Designing a nanobody against phosphohistidine phosphatase SixA

The target is phosphohistidine phosphatase SixA from Sedimenticola: MKIIFIRHAIAEDRTTFAKSGKSDALRPLSEKGIKRMEQSRQGLQRVEPVADYIISSELMRAIQTADLISEVYPEAERKAISQLNPGSNPAKLNKRLAELPPDSTILLIGHEPDLSELISWYTNGSHFNFLQLKRGAACLLEFKGSPEPASAEMIWLLPPRQLRSLGQKK

The starting nanobody, numbered sequentially along its chain, is: QVQLQESGGGLVQAGGSLRLSCAASGSVSSIVLMGWYRQAPGKQRELVAVILVSLIDYADSVKGRFTISRDNAKNTVYLQMDSLRPEDTAVYYCNAGLFGLSTIDYWGQGTQVTVSS

All structures and effects on binding here are computed, not measured, and reflect how a structure prediction model judges the interface.

Step 1. We put asparagine in place of Val53 and glutamate in place of Leu55, two CDR2 residues that rest against the target's Glu58. The variant ranks far lower, and the model cannot place it reliably. Both edits make a nonpolar contact polar, and the new glutamate may also repel Glu58.

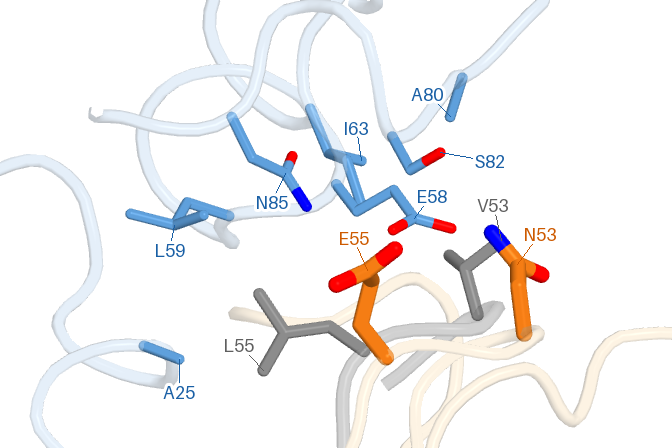
Asn53 and Glu55 are laid onto the earlier pose near the target's Ala25, Glu58 and Leu59, with old side chains gray, new ones orange and target residues blue. Only one of the repeated predictions is pictured each time, with dashes for its possible hydrogen bonds; a bond that most other predictions lack is treated as absent in the text.

Step 2. Now we try tyrosine in place of Leu52 and lysine in place of Val53. In CDR2, the leucine lies against the target's Ala25, Glu58, Leu59 and Met60, and the valine against Glu58. Predicted binding is reduced, and the pose becomes uncertain. Lysine could in principle pair with Glu58, but either larger side chain may crowd the site.

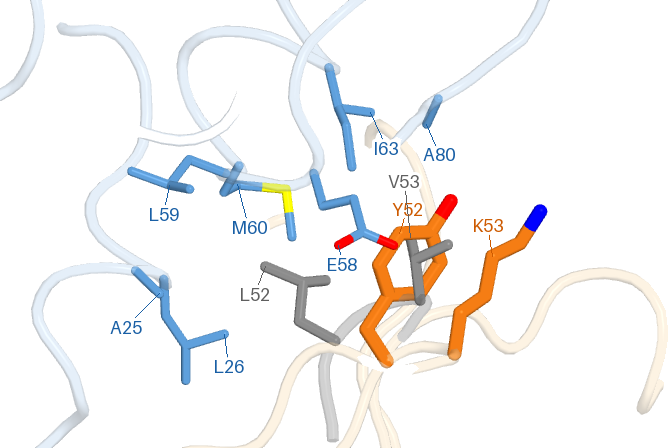
Tyr52 and Lys53 are laid onto the earlier pose near the target's Ala25, Glu58 and Met60.

Step 3. Next come phenylalanine in place of Leu55, which meets the target's Glu58, and arginine in place of CDR3's Gly100, which grazes the target's Gln64 and Asp67. This is a much poorer predicted binder, with no dependable pose. Added bulk in either loop could be responsible.

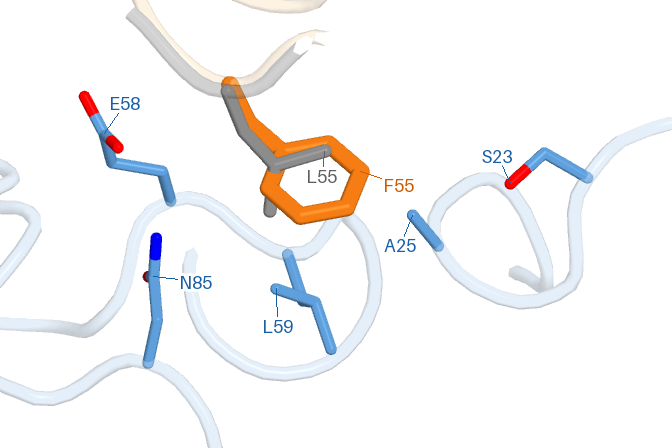
Phe55 is shown with the target's Ala25, Glu58 and Leu59.

Step 4. We pair the same arginine in place of Gly100, beside the target's Gln64 and Asp67, with phenylalanine in place of Val53, beside its Glu58. The variant is predicted to bind more weakly. Without a trustworthy pose, we can only suspect that one of these small residues has little room to grow.

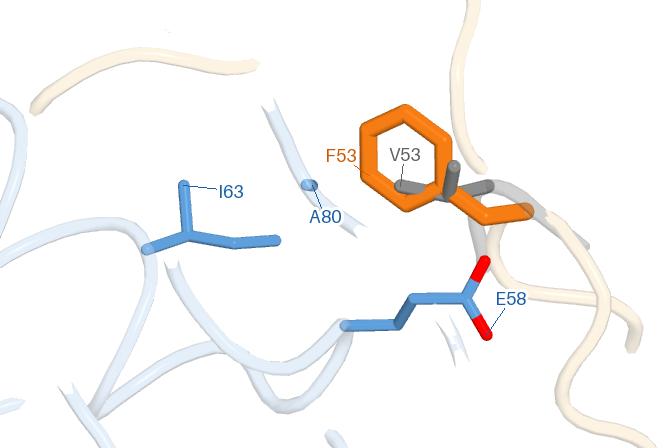
Phe53 is shown with the target's Glu58, Ile63 and Ala80.

Step 5. In CDR3, we put proline in place of Leu101, which contacts the target's Gln64 and Leu68, and glutamine in place of Asp105, which forms a salt bridge with its Lys22. Predicted binding is essentially unchanged, and the starting design remains the running best. The proline still meets Leu68 and makes a backbone hydrogen bond to Gln64, while the binder's Thr103 reaches the target's Met60. The salt bridge is gone, so either it matters little or the new contacts compensate.

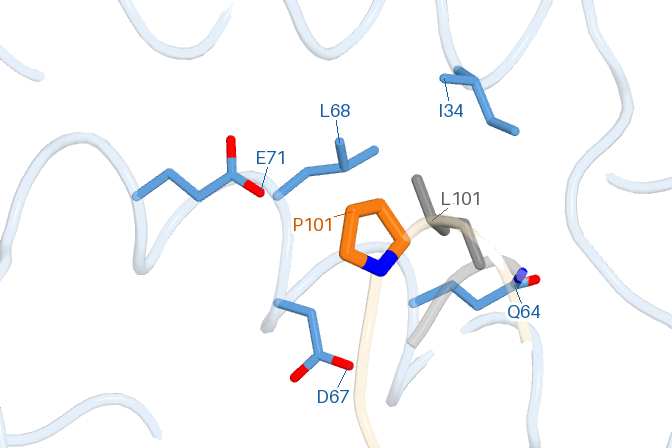
Pro101 is shown with the target's Gln64, Asp67 and Leu68.

Step 6. Here we combine phenylalanine in place of Val53, next to the target's Glu58, with leucine in place of Gly100, which brushes its Gln64 and Asp67. The pair is predicted to impair binding severely, and no clear pose emerges. Since both arginine and leucine at position 100 accompany a loss, size may matter more than charge, though the partner edits cloud this.

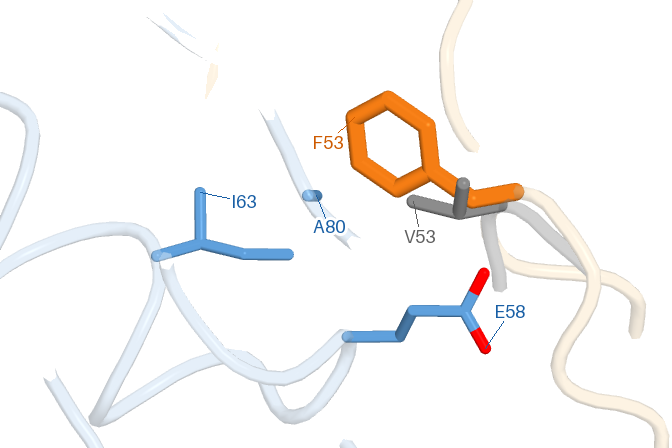
Phe53 appears with the target's Glu58, Ile63 and Ala80.

Step 7. We make a single edit, aspartate in place of Val53, against the target's Glu58. Predicted binding is sharply reduced, and the placement is again unreliable. Repulsion between the two acids is plausible. Polar, basic and aromatic replacements also accompany losses, so the broader preference may be for valine's compact, nonpolar shape.

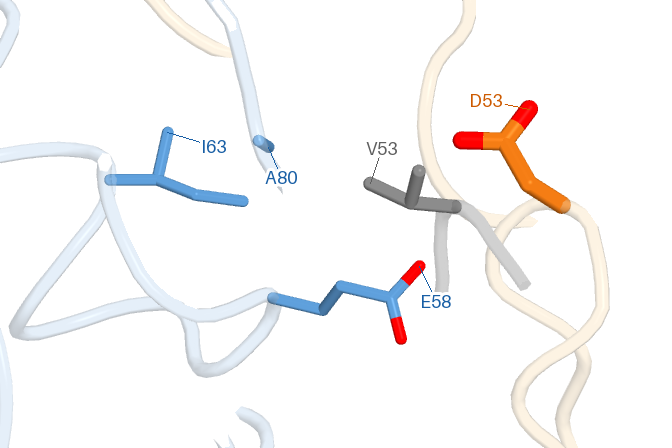
Asp53 is laid onto the earlier pose near the target's Glu58, Ile63 and Ala80.

Step 8. In CDR3, we try arginine in place of Gly97, which has no consistent contact, and tyrosine in place of Phe99, which rests on the target's Ile63. This is a far better predicted binder, and it becomes the running best. The new side chains make only glancing contacts, Arg97 with the target's Met60 and Tyr99 with its Asp67. Elsewhere, the binder's Val32 meets the target's Ile63, its Leu55 reaches Ala25, and its Gly100 makes a backbone hydrogen bond to Gln64. The gain may come from reseating the loops, and we cannot assign it to either edit.

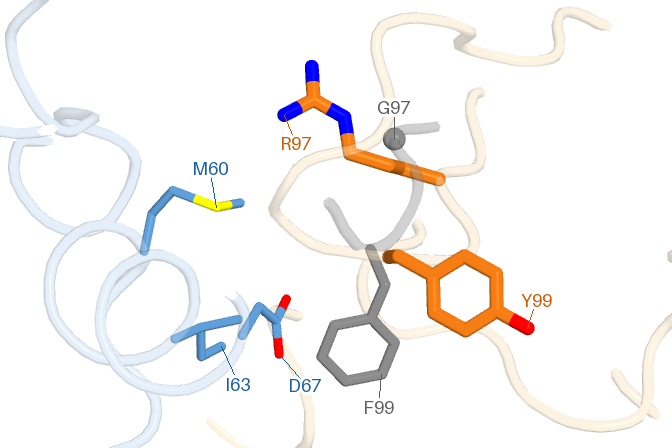
Arg97 and Tyr99 are shown with the target's Met60, Ile63 and Asp67.

Step 9. With Arg97 and Tyr99 carried forward, we put glutamine in place of Leu55, which now lies against the target's Ala25, Glu58 and Leu59. The design ranks much lower and has no credible pose. Glutamine is close to leucine in size but polar, suggesting that this patch favors a nonpolar partner. The phenylalanine tried earlier hints that shape counts too.

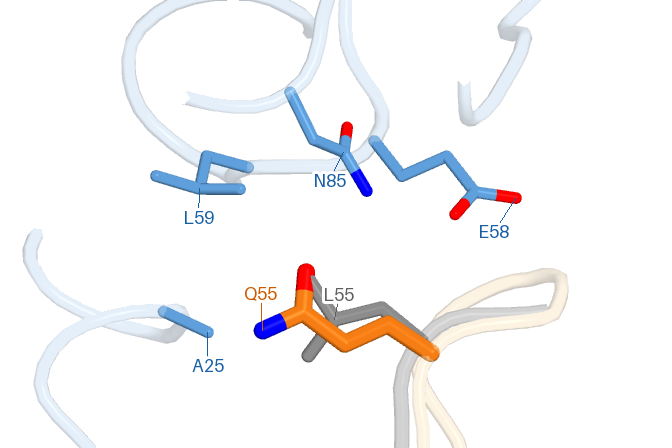
Gln55 is shown with the target's Ala25, Glu58 and Leu59.

Step 10. We try proline in place of Leu101, now against the target's Gln64, Asp67 and Leu68, along with arginine in place of Thr103, a CDR3 residue with no lasting contact. The variant is predicted to bind far more weakly. The proline shifts to the target's Glu71, and the arginine only skims its Pro28, Leu29, Ile34 and Gln64. The binder's Leu33, Leu52 and Leu55 each lose a contact. Proline was tolerated in step 5, so the trouble may be the changed background or a charge near this largely nonpolar patch.

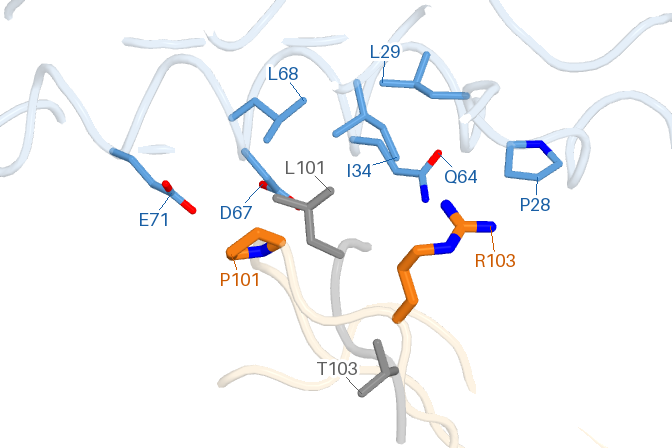
Pro101 and Arg103 are shown with the target's Leu29, Ile34, Gln64, Leu68 and Glu71.

Step 11. Next we put isoleucine in place of CDR1's Leu33, which touches the target's Leu26, and phenylalanine in place of Leu101, against its Gln64, Asp67 and Leu68. Predicted binding is greatly reduced. The isoleucine meets the target's Met60, while the phenylalanine merely brushes Asp67. The binder's Tyr99 reaches the target's strand from Arg78 to Ala80, but its Val32 and Leu52 both leave the target's Ile63. The altered shapes seem to shift the binder, costing more than they gain.

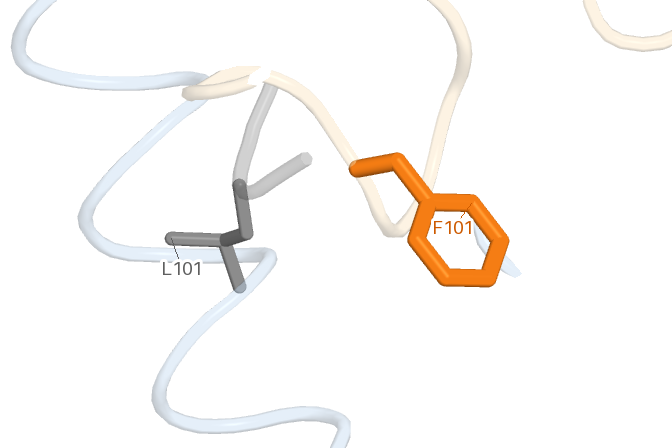
Phe101 is shown with the old binder laid onto the new pose and no target residue close enough to draw.

Step 12. We put tryptophan in place of Thr103, which still has no stable contact. The edit is predicted to improve binding, and it joins the running best. Its ring lies against the target's Ile34, Gln64, Asp67 and Leu68. The binder's Tyr99 gains the target's Arg78 and Ala80, and its Ser102 hydrogen-bonds to Asp67, although its Leu33 and Leu55 give up contacts. A broad aromatic face probably covers these helical residues better than a short threonine or a charged arginine can.

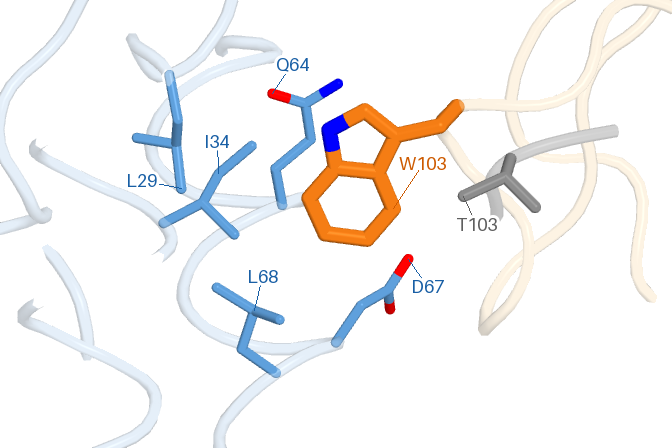
Trp103 is shown with the target's Ile34, Gln64, Asp67 and Leu68, with the old binder laid onto the new pose.

Step 13. Now we try isoleucine in place of Leu52, which touches the target's Ala25, Glu58, Leu59, Met60 and Ile63, and glutamate in place of Asp105, which by now has no regular contact. The variant is predicted to bind more tightly, and both edits enter the running best. Ile52 keeps only Ala25 and Glu58, and Glu105 finds no partner. The binder's Leu47, Leu55 and Arg97 settle against the target's Ser23, Ala25 and Met60 respectively, while other contacts lapse. The contacts do not clearly explain this gain.

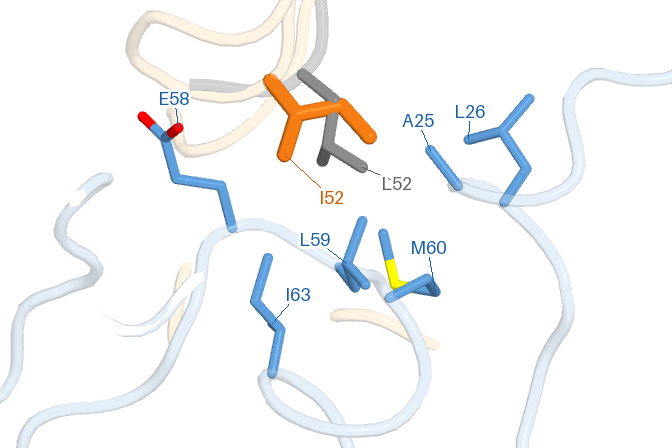
Ile52 is shown with the target's Ala25, Glu58, Leu59 and Met60.

Step 14. We put arginine in place of Tyr99 and threonine in place of Ser102. The tyrosine lies along the target's Arg78, Lys79 and Ala80, hydrogen-bonding to the Ala80 backbone, and the serine bonds to its Asp67 through both backbone and side chain. The result is a much poorer predicted binder. Arg99 meets Asp67 instead of the strand, and Thr102 holds no contact. The strand's basic residues may repel arginine, and threonine's extra methyl may disturb the bonding geometry.

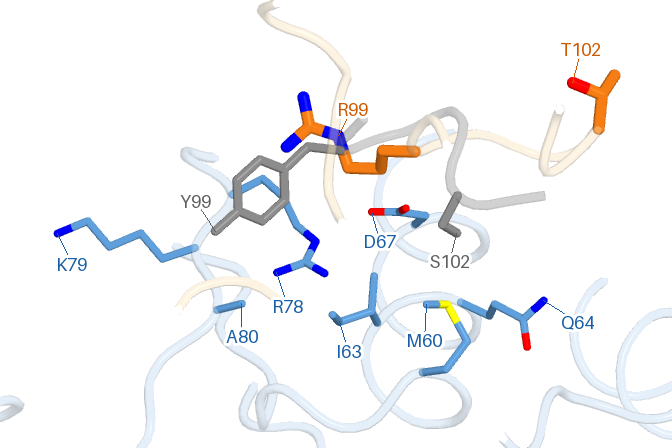
Arg99 and Thr102 are shown with the target's Asp67, Arg78, Lys79 and Ala80.

Step 15. We test arginine in place of Ser102, the hydrogen-bonding partner of the target's Asp67. This design ranks far lower. Despite its opposite charge, the arginine makes no steady contact with Asp67, and the binder's Ile52, Arg97 and Tyr99 each lose a contact. Taken with the threonine variant, this suggests that the site needs serine's small, precisely placed hydroxyl.

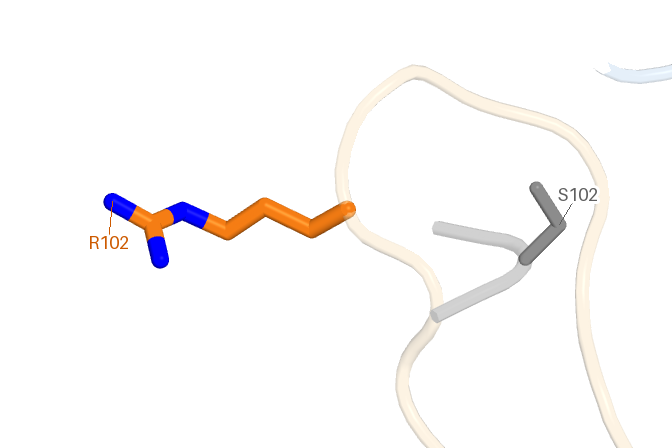
Arg102 is shown with the old binder laid onto the new pose and no target residue near enough to draw.

Step 16. We put valine in place of Arg97, which rests on the target's Met60, and phenylalanine in place of Gly100, whose backbone now bonds to its Asp67. Predicted binding is strongly reduced. Valine has no steady partner, phenylalanine just grazes the target's Gln64, and the binder's Tyr99 leaves the target's Arg78 and Lys79. Valine may be too short, or the loop may need a backbone turn that glycine makes easily.

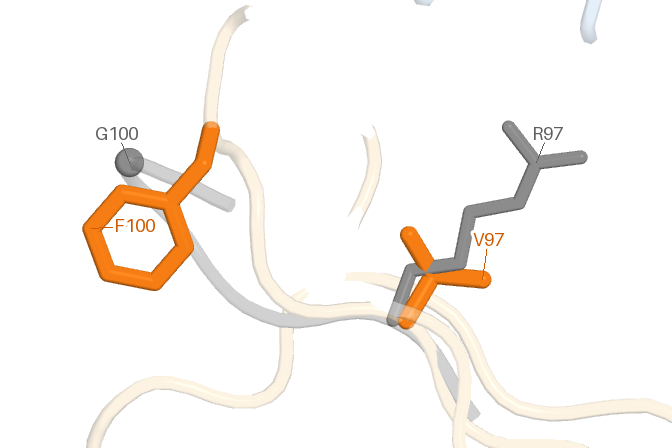
Val97 and Phe100 are shown with the old binder laid onto the new pose and no target residue within drawing range.

Step 17. We try asparagine in place of CDR3's Leu98, which only lightly touches the target's Asp67. The edit is predicted to impair binding greatly. Asparagine makes no lasting contact. The binder's Leu101 gains the target's Asp67 and Leu68, but its Ser102 loses a hydrogen bond to Asp67 and its Tyr99 leaves the target's Lys79. With so little direct contact, the leucine probably helps by supporting the loop's shape.

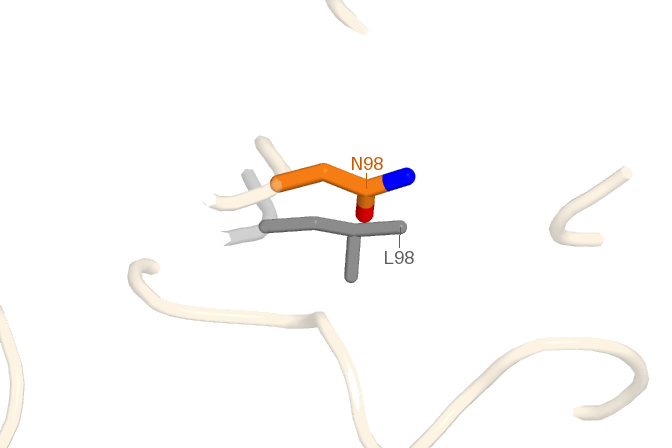
Asn98 is shown with no target residue close enough to draw.

The best design overall comes from step 13 and carries Ile52, Arg97, Tyr99, Trp103 and Glu105. It ranks far higher than the start, and its interface is predicted with confidence.

Its sequence is: QVQLQESGGGLVQAGGSLRLSCAASGSVSSIVLMGWYRQAPGKQRELVAVIIVSLIDYADSVKGRFTISRDNAKNTVYLQMDSLRPEDTAVYYCNARLYGLSWIEYWGQGTQVTVSS

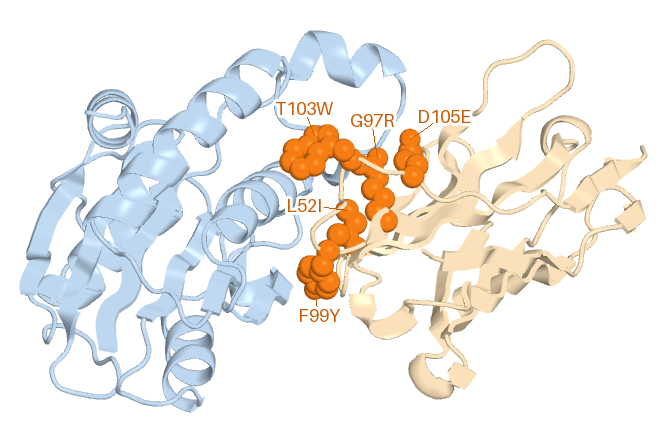
The final complex shows the target in pale blue, the binder in pale orange and side chains that differ from the start as orange spheres.

So what does SixA want from a binder? Around the target's Glu58 and Ala25, the predictions favor modestly sized aliphatic side chains at CDR2 positions 52, 53 and 55. The binder's Ser54 and Asp57 add hydrogen bonds to the target's Glu58 and Ser23, while its Val32 covers Ile63 and its framework Leu47 meets Lys22, Ser23 and Leu26, though these binder positions remain untested.

In CDR3, the predictions favor a large aromatic at 103 against the target's Ile34, Gln64 and Leu68, and small residues, Gly100 and Ser102, hydrogen-bonding to its Asp67. They also favor the pairing of a long arginine at 97, reaching the target's Met60, with tyrosine at 99, along its Arg78 to Ala80 strand. The final design does without the binder's original salt bridge from position 105.

They disfavor aspartate at binder position 53, polar replacements for its Leu55 and Leu98, and anything larger than serine tried at 102. Bulk at 53 or 100 also looks unfavorable, although it is only tested alongside other edits. Across this surface, the predictions favor close fit and well-placed hydrogen bonds over simply offering an opposite charge.